# Side-chain substitutions in a nanobody designed against a RelE family toxin

The target is a type II toxin-antitoxin system RelE family toxin from Roseobacteraceae.

Target sequence: MKFEILFRSAAMKQFQALSKTDQRLVAAKIDKLGEDASPAGSKKLKGHDSLWRIRSGSLRVVYLQPDSEGRIFILKIGNRGRIYRNL

Starting nanobody, numbered sequentially along the chain: EVQLLESGGGLVQAGDSLRLSCAASGRTSGILNMGWFRQAPGKEREFVAAIHLLLGDTYYADSVKGRFTISRDNAKNTVYLQMNSLKPEDTAIYYCAAASSFSTHLEGLKERYLYWGQGTQVTVSS

Predicted complex (target, then binder):
């Protein structure tokens, strides 16, 4: 894999609160970031230099593009209507 | 900082069973993968088994598949390796390892494991 994927504490809690089905679907999307940090359907968040998101159904995963050490930090996981608050 | 403490090693006869434990302490909230590696004298450290702590998926080296089972106790921050039908070729120092990476493809990539225990000796006599 090209990039190491790390969770920030908020994303960890949000992931653990998902149903088992949603955890599997989201995990598959997150794993693909390890090969491609800007996969098809990803989107850069306006007003933020390195902040991007991917989708899994109604859920969004907000993450940073890789740092100089090749690490992708997963910041938030949640429904689209509320996930962009406090960015 | 994460500390890993193995226990349960010993001397057994071929065909016996043994259970290893690895207790994690310290800043464990960021640990997403734990596993076991082993090193026999004169050989490189090799992958044995791993478990993804969020998804529960388990992974095994071909040489132990069907005989060894990795499991976890989330309440105790502890991972176990149940070793059944032990063979003399299983003789090695067994090391617990932990990683912060979320990846589900981490099993054989020992360089991705940041934390290591001191090891526990397993000796299987014929």
């Amino acid at each position: 894999m090209k990039f190491e994927i790390l969770f920030r504490s908020a994303a960890m809690k949000q992931f653990q609160a998902l149903s088992k089905t949603d955890q599997r679907l989201v995990a598959a999307k997150i794993d693909k970031l390890g090969e491609d940090a800007s996969p098809a359907g990803s989107k850069k968040l306006k007003g933020h230099d390195s902040l991007w998101r991917i989708r899994s159904g109604s859920l969004r995963v907000v993450y940073l593009q890789p740092d100089s050490e090749g690490r992708i930090f997963i910041l938030k996981i949640g429904n689209r209507g509320r996930i962009y608050r406090n960015l | 900082e994460v500390q890993l403490l193995e226990s349960g090693g010993g001397l057994v006869q071929a065909g016996d069973s043994l259970r290893l434990s690895c207790a994690a302490s310290g800043r464990t909230s960021g640990i997403l993968n734990m596993g076991w590696f082993r090193q026999a004298p004169g050989k490189e450290r090799e992958f044995v088994a791993a478990i993804h702590l969020l998804l529960g998926d388990t992974y095994y080296a071909d040489s132990v598949k069907g005989r060894f089972t990795i499991s976890r106790d989330n309440a105790k921050n502890t991972v176990y390796l149940q070793m059944n039908s032990l063979k003399p070729e299983d003789t090695a120092i067994y090391y617990c390892a932990a990683a912060s990476s979320f990846s589900t493809h981490l099993e054989g990539l020992k360089e991705r494991y940041l934390y290591w225990g001191q090891g526990t000796q397993v000796t299987v006599s014929s």

All structures and binding outcomes here are computed, not measured.

## Design 1: S103G and T104S

In the binder's CDR3, Ser103 rests against target Met1, and Thr104 hydrogen-bonds to target Asp31. For this variant, predicted affinity declines sharply from that of the starting design, which remains the running best.

The model cannot place the variant reliably. Serine keeps threonine's hydroxyl but lacks its methyl group, and glycine adds flexibility, so together they may loosen the loop.

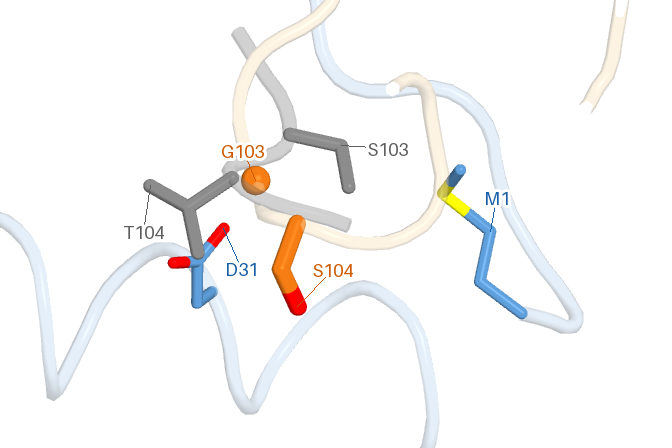
S103G and T104S overlaid on the earlier pose near target Met1 and Asp31, with old side chains gray, new ones orange and target residues blue. Dashes in these pictures mark polar contacts in a single prediction; the discussion ignores those that don't recur across predictions.

## Design 2: S103G and R112F

The same substitution beside target Met1 is paired with a change at CDR3 Arg112, which grazes target Met1 and Glu4. With both installed, the binder is expected to prove far inferior.

No dependable binding position emerges. Phenylalanine removes a positive charge near an acidic residue, a possible cost that cannot be separated from the glycine's effect.

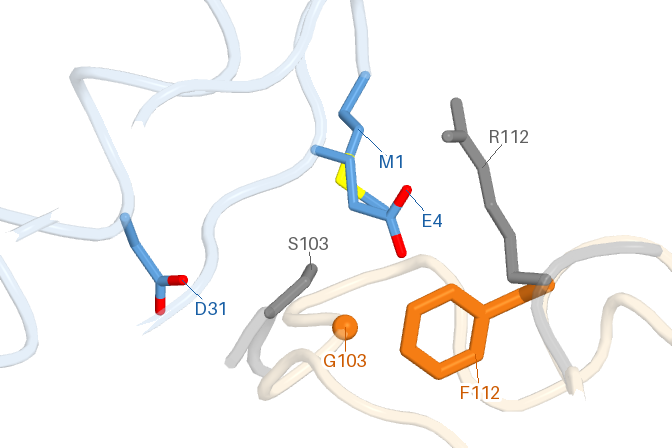
S103G and R112F overlaid on the earlier pose near target Met1, Glu4 and Asp31.

## Design 3: L55I, S103G and K110P

CDR2 Leu55 lies against target Phe15, Arg24 and Ala27 and makes a backbone hydrogen bond to Arg24. In CDR3, Ser103 meets target Met1, while Lys110 has no lasting target contact. With the running best as the baseline, these substitutions greatly lower predicted affinity.

The placement is uncertain. Proline restricts the backbone and could distort CDR3 without touching the target, but any of the three changes might contribute.

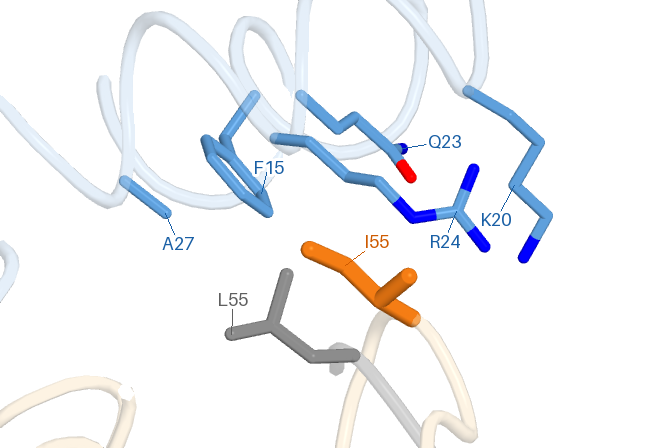
L55I near target Phe15, Lys20, Gln23, Arg24 and Ala27.

## Design 4: L54G and L106G

CDR2 Leu54 covers Met12, Phe15 and Gln16 on a target helix, and CDR3 Leu106 brushes target Met1. For this variant, the modelled strength of binding shrinks greatly.

No reliable complex results. Glycine has no side chain to cover the greasy Met12 and Phe15 surface, and two glycines may also leave the loops too mobile.

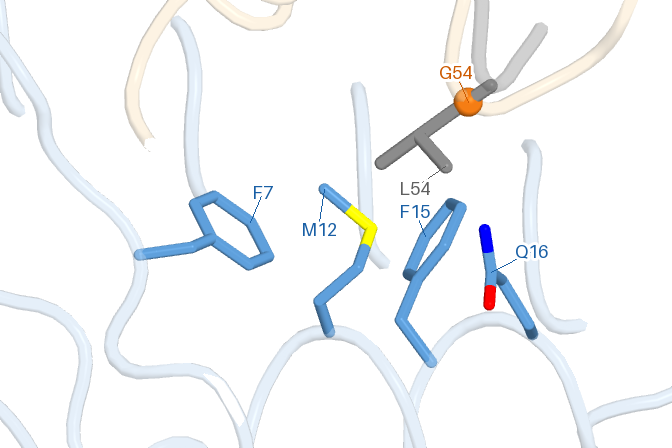
L54G near target Phe7, Met12, Phe15 and Gln16.

## Design 5: L32Y and L54I

CDR1 Leu32 touches target Phe7 and Met12, and Leu54 touches target Met12, Phe15 and Gln16. The binder carrying both substitutions is predicted to outperform the running best, and takes its place.

Tyr32 keeps both of its predecessor's partners, while Ile54 keeps Met12 and Phe15 but releases Gln16. Binder Phe102 trades target Ala27 and Ile30 for Met12, and binder Leu106 settles against target Met1. An aromatic ring and a β-branched side chain may fit this hydrophobic patch more closely, though neither substitution is tested alone.

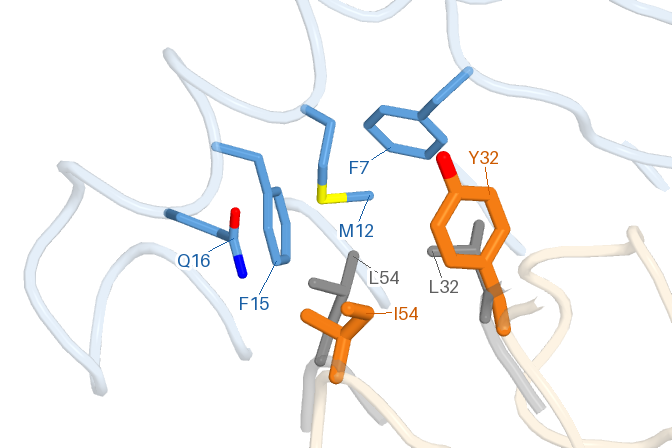
L54I and L32Y near target Phe7, Met12, Phe15 and Gln16.

## Design 6: F102Y and T104D

CDR3 Phe102 contacts target Ile5, Phe7, Met12 and Phe15, and its backbone hydrogen-bonds to that of Ile5. Thr104 touches and hydrogen-bonds to target Asp31. The predicted effect of this pair is a severe impairment.

The model finds no convincing arrangement. Tyrosine may force a hydroxyl into nonpolar surroundings, and Asp104 would likely repel target Asp31.

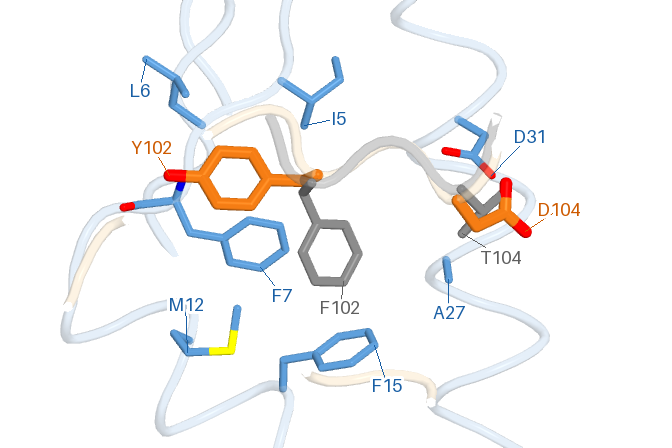
F102Y and T104D overlaid on the earlier pose near target Ile5, Phe7, Met12, Phe15 and Asp31.

## Design 7: Y32H, F102D and R112Y

Binder Tyr32 and Phe102 both contact target Phe7 and Met12, while Arg112 now touches target Met1 and hydrogen-bonds to its backbone. For this variant, computed affinity falls steeply.

Its position on the target is unresolved. Burying aspartate in place of phenylalanine is a plausible cause, since a charge pays heavily to leave water, but the other substitutions may add to the loss.

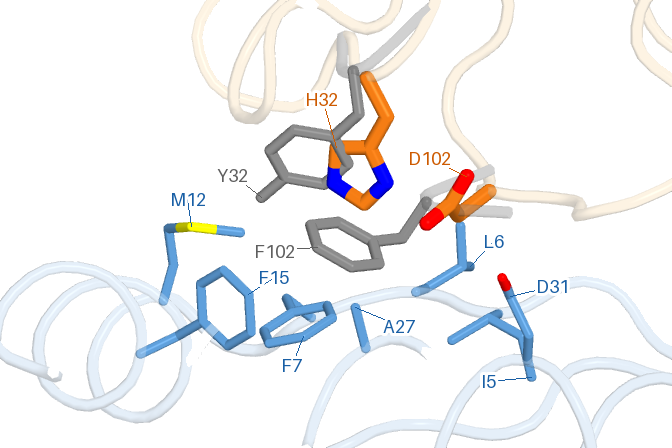
F102D and Y32H overlaid on the earlier pose near target Ile5, Phe7, Met12 and Phe15.

## Design 8: Y32V and L55Q

Tyr32 spans target Phe7 and Met12. Leu55 meets target Phe15 and retains its backbone hydrogen bond to Arg24. With these substitutions installed, the nanobody is expected to be a much poorer binder.

No trustworthy pose is found. Valine has less reach than tyrosine and glutamine is more polar than leucine, so both may weaken hydrophobic contact.

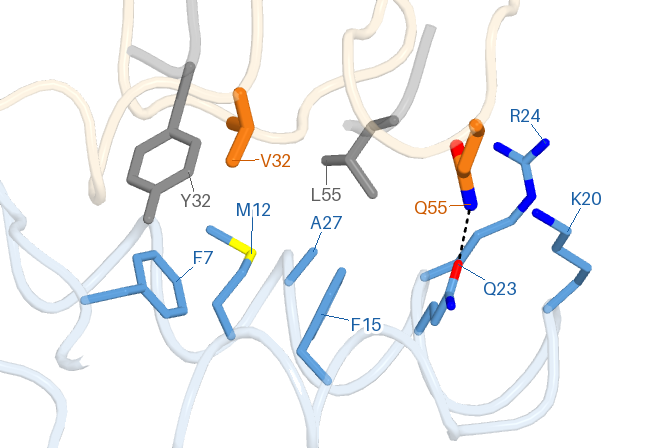
L55Q and Y32V near target Phe7, Met12, Phe15 and Arg24.

## Design 9: L55D and D57S

In CDR2, Leu55 sits beside target Phe15 and Arg24, and Asp57 forms a salt bridge with Arg24. Against the running best, the pair lowers predicted affinity by a wide margin.

The binding position is undetermined. Moving the negative charge from 57 to 55 probably sacrifices the salt bridge while setting a carboxylate against a nonpolar ring.

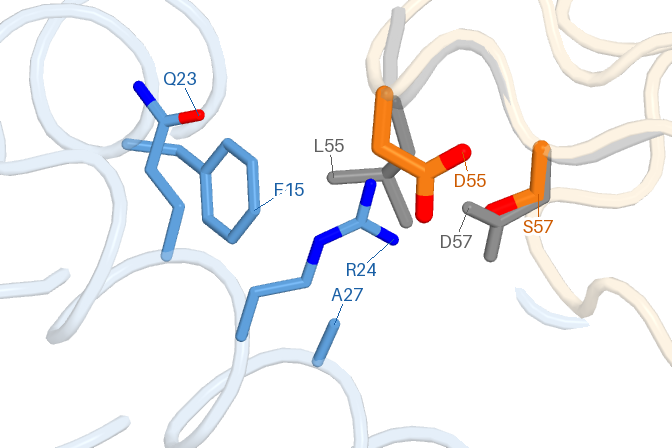
L55D and D57S overlaid on the earlier pose near target Phe15, Gln23, Arg24 and Ala27.

## Design 10: S101A and R112K

CDR3 Ser101 touches Glu4 on a target strand, and Arg112 hydrogen-bonds to the backbone of target Met1. For this variant, predicted binding strength shrinks substantially.

Neither new residue holds a steady target contact. Binder Phe102 gains target Ala27 but loses Met12 and Phe15, and binder Thr104 loses its backbone hydrogen bond to target Asp31. Even these conservative changes appear to shift CDR3, perhaps because the hydroxyl or the guanidinium group helps position it.

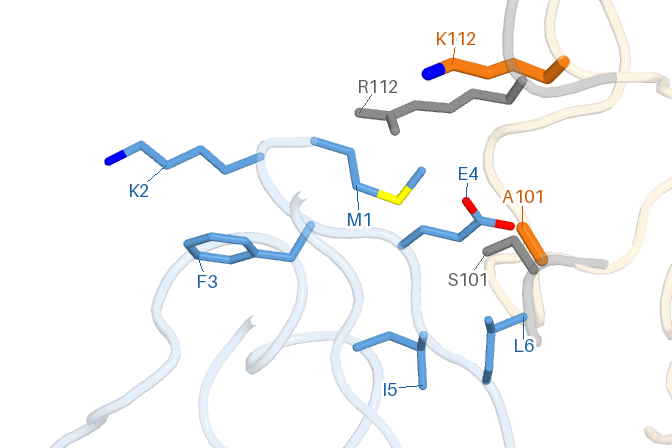
R112K and S101A near target Met1 through Leu6.

## Design 11: D57S and S101P

Asp57 pairs with target Arg24, and Ser101 lies against target Glu4. The binder carrying both substitutions is predicted to underperform the running best by far.

It cannot be placed with confidence. Serine cannot make the salt bridge, and proline may disturb the neighboring backbone bond between binder Phe102 and target Ile5.

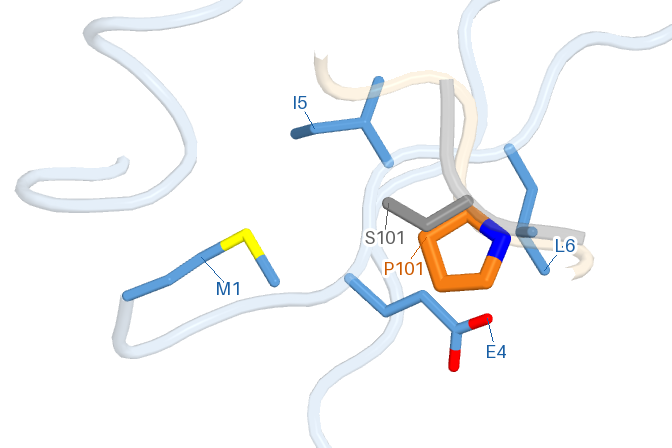
S101P overlaid on the earlier pose near target Met1, Glu4, Ile5 and Leu6.

## Design 12: L55I

Leu55, which contacts target Phe15 and hydrogen-bonds through the backbone to Arg24, is the only residue changed. The predicted effect is a large improvement, and this design becomes the running best.

The binder shifts on the target. Ile55 keeps Phe15, adds Gln23 and makes its backbone hydrogen bond to Lys20 instead. Binder Arg27 gains a salt bridge with target Glu4, Tyr32 a hydrogen bond to the backbone of target Ile5, and Ser101 one to target Asp31. In exchange, Tyr32 leaves Met12, Ser101 leaves Glu4, and Phe102 loses its backbone bond to Ile5.

Moving the side chain's branch point apparently favors a different seating of the whole interface. The same substitution appears in design 3, so the loss there probably reflects its companions or the earlier background.

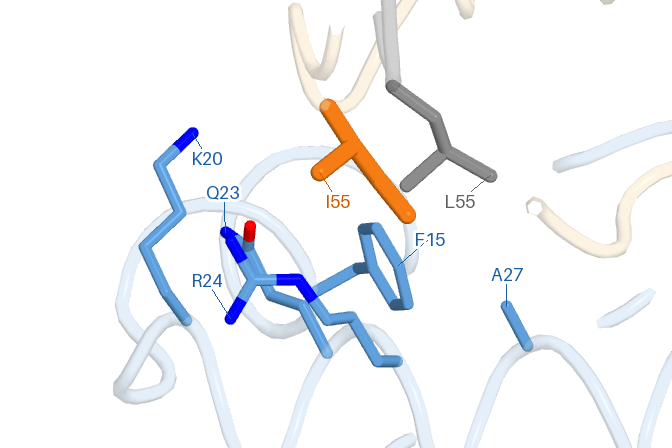
L55I near target Phe15, Lys20, Gln23, Arg24 and Ala27.

## Design 13: Y32M, I55Y and D57Y

Tyr32 engages target Phe7 and the Ile5 backbone, Ile55 touches target Phe15 and Gln23, and Asp57 pairs with target Arg24. For this variant, modelled affinity declines markedly.

No credible pose remains. Methionine lacks tyrosine's hydroxyl, the salt bridge can no longer form, and two new rings may crowd CDR2.

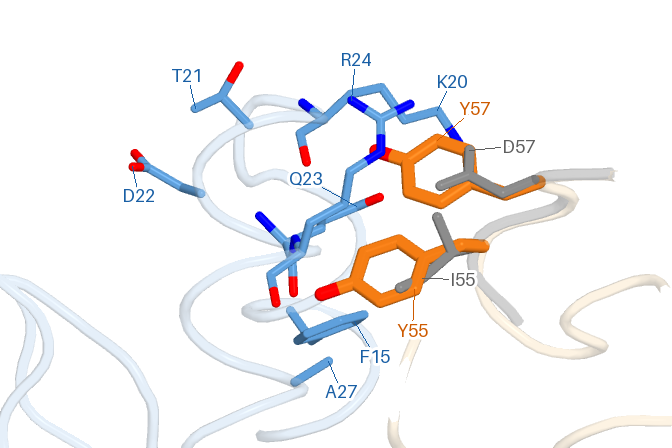
I55Y and D57Y overlaid on the earlier pose near target Phe15, Lys20, Gln23 and Arg24.

## Design 14: G30R, I55D and F102L

CDR1 Gly30 skims target Glu4, Ile5 and Leu6, and Ile55 meets target Phe15 and Gln23. Phe102 now nestles among target Phe7, Phe15, Ala27 and Ile30. With all three replaced, the binder is expected to prove greatly inferior.

The model leaves its placement in doubt. Arginine may not fit beside the strand, aspartate again puts charge near Phe15, and leucine may underfill the phenylalanine site.

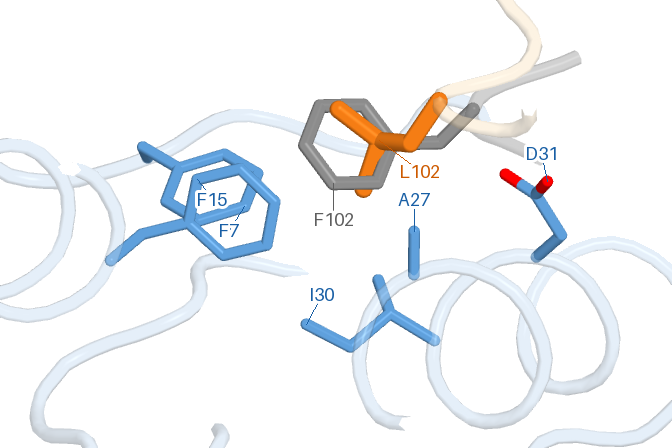
F102L near target Phe7, Phe15, Ala27, Ile30 and Asp31.

## Design 15: N33H, S100R and S103G

CDR1 Asn33 has no persistent target contact. In CDR3, Ser100 only grazes target Met1, while Ser103 now touches and hydrogen-bonds to target Asp31. Relative to the running best, these substitutions raise predicted affinity, and all three are carried forward.

Arg100 lies against target Met1 and forms a salt bridge with Glu4, Gly103 bonds to Asp31 through the backbone, and His33 makes no steady contact. Binder Ser101 and Arg112 lose their hydrogen bond and salt bridge, respectively, with Asp31. The new charge pair is a plausible source of the gain, though it is not isolated. S103G, present in three earlier losses, is evidently tolerated in this setting.

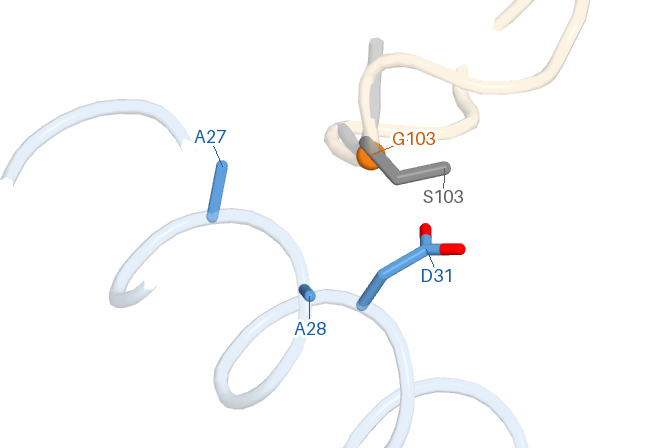
S103G near target Ala27, Ala28 and Asp31.

## Design 16: G30D, Y32S and R100K

Gly30 lightly contacts the target strand around Glu4, Tyr32 engages target Ile5 and Phe7, and Arg100 engages target Met1 and Glu4. For this variant, computed binding strength drops drastically.

No reliable pose is obtained. Aspartate may repel Glu4, serine probably cannot reach tyrosine's partners, and lysine keeps arginine's charge but not its geometry.

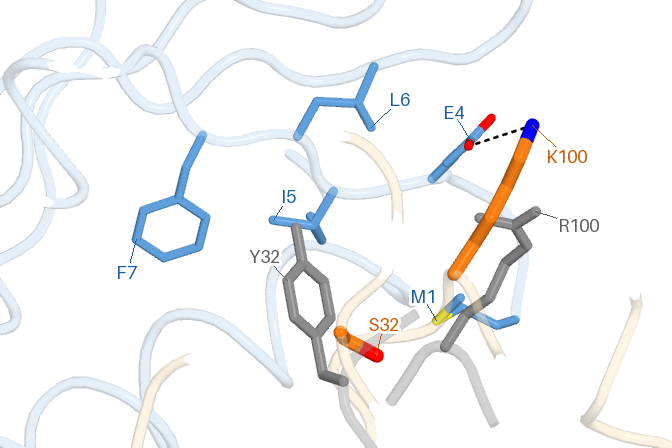
R100K and Y32S near target Met1, Glu4, Ile5 and Phe7.

## The final design

Design 15 is the best overall, carrying L32Y, N33H, L54I, L55I, S100R and S103G. Its interface is modelled with confidence, and it is predicted to bind far better than the starting nanobody.

Final sequence: EVQLLESGGGLVQAGDSLRLSCAASGRTSGIYHMGWFRQAPGKEREFVAAIHLIIGDTYYADSVKGRFTISRDNAKNTVYLQMNSLKPEDTAIYYCAAARSFGTHLEGLKERYLYWGQGTQVTVSS

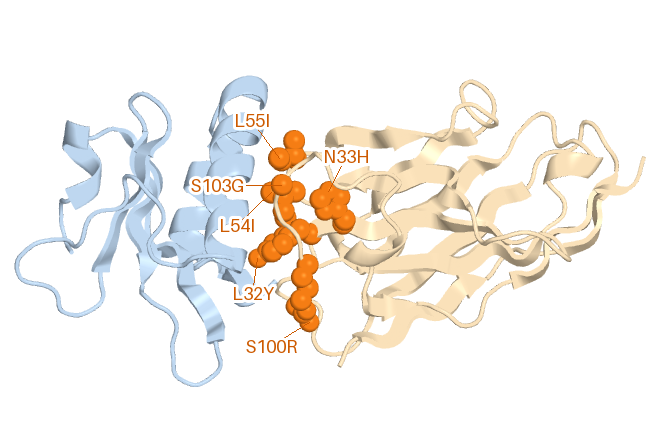
The final complex, with the target pale blue, the binder pale orange and side chains that differ from the start as orange spheres.

## What this target wants from a binder

The predictions favor a closely fitted hydrophobic center. Binder Phe102 sits among target Phe7, Phe15, Ala27 and Ile30, while Ile54 and Ile55 together cover target Met12 and Phe15. Tyrosine suits binder position 32, offering a ring to target Phe7 and a hydrogen bond to the Ile5 backbone. Only isoleucine at 55 is supported by a single-substitution comparison.

Around this center, the predictions favor complementary charges: binder Arg27 and Arg100 for target Glu4, and binder Asp57 for target Arg24. Backbone hydrogen bonds link binder position 55 to target Lys20, and positions 102 and 103 to target Asp31.

They disfavor polar or charged replacements at binder positions 55 and 102, small side chains at 32 and 54, loss of Asp57, new acidic residues facing target Glu4 or Asp31, and prolines at the CDR3 positions tried. Each warning comes from combined substitutions and is therefore provisional: as L55I and S103G show, the same change can fare differently in different company.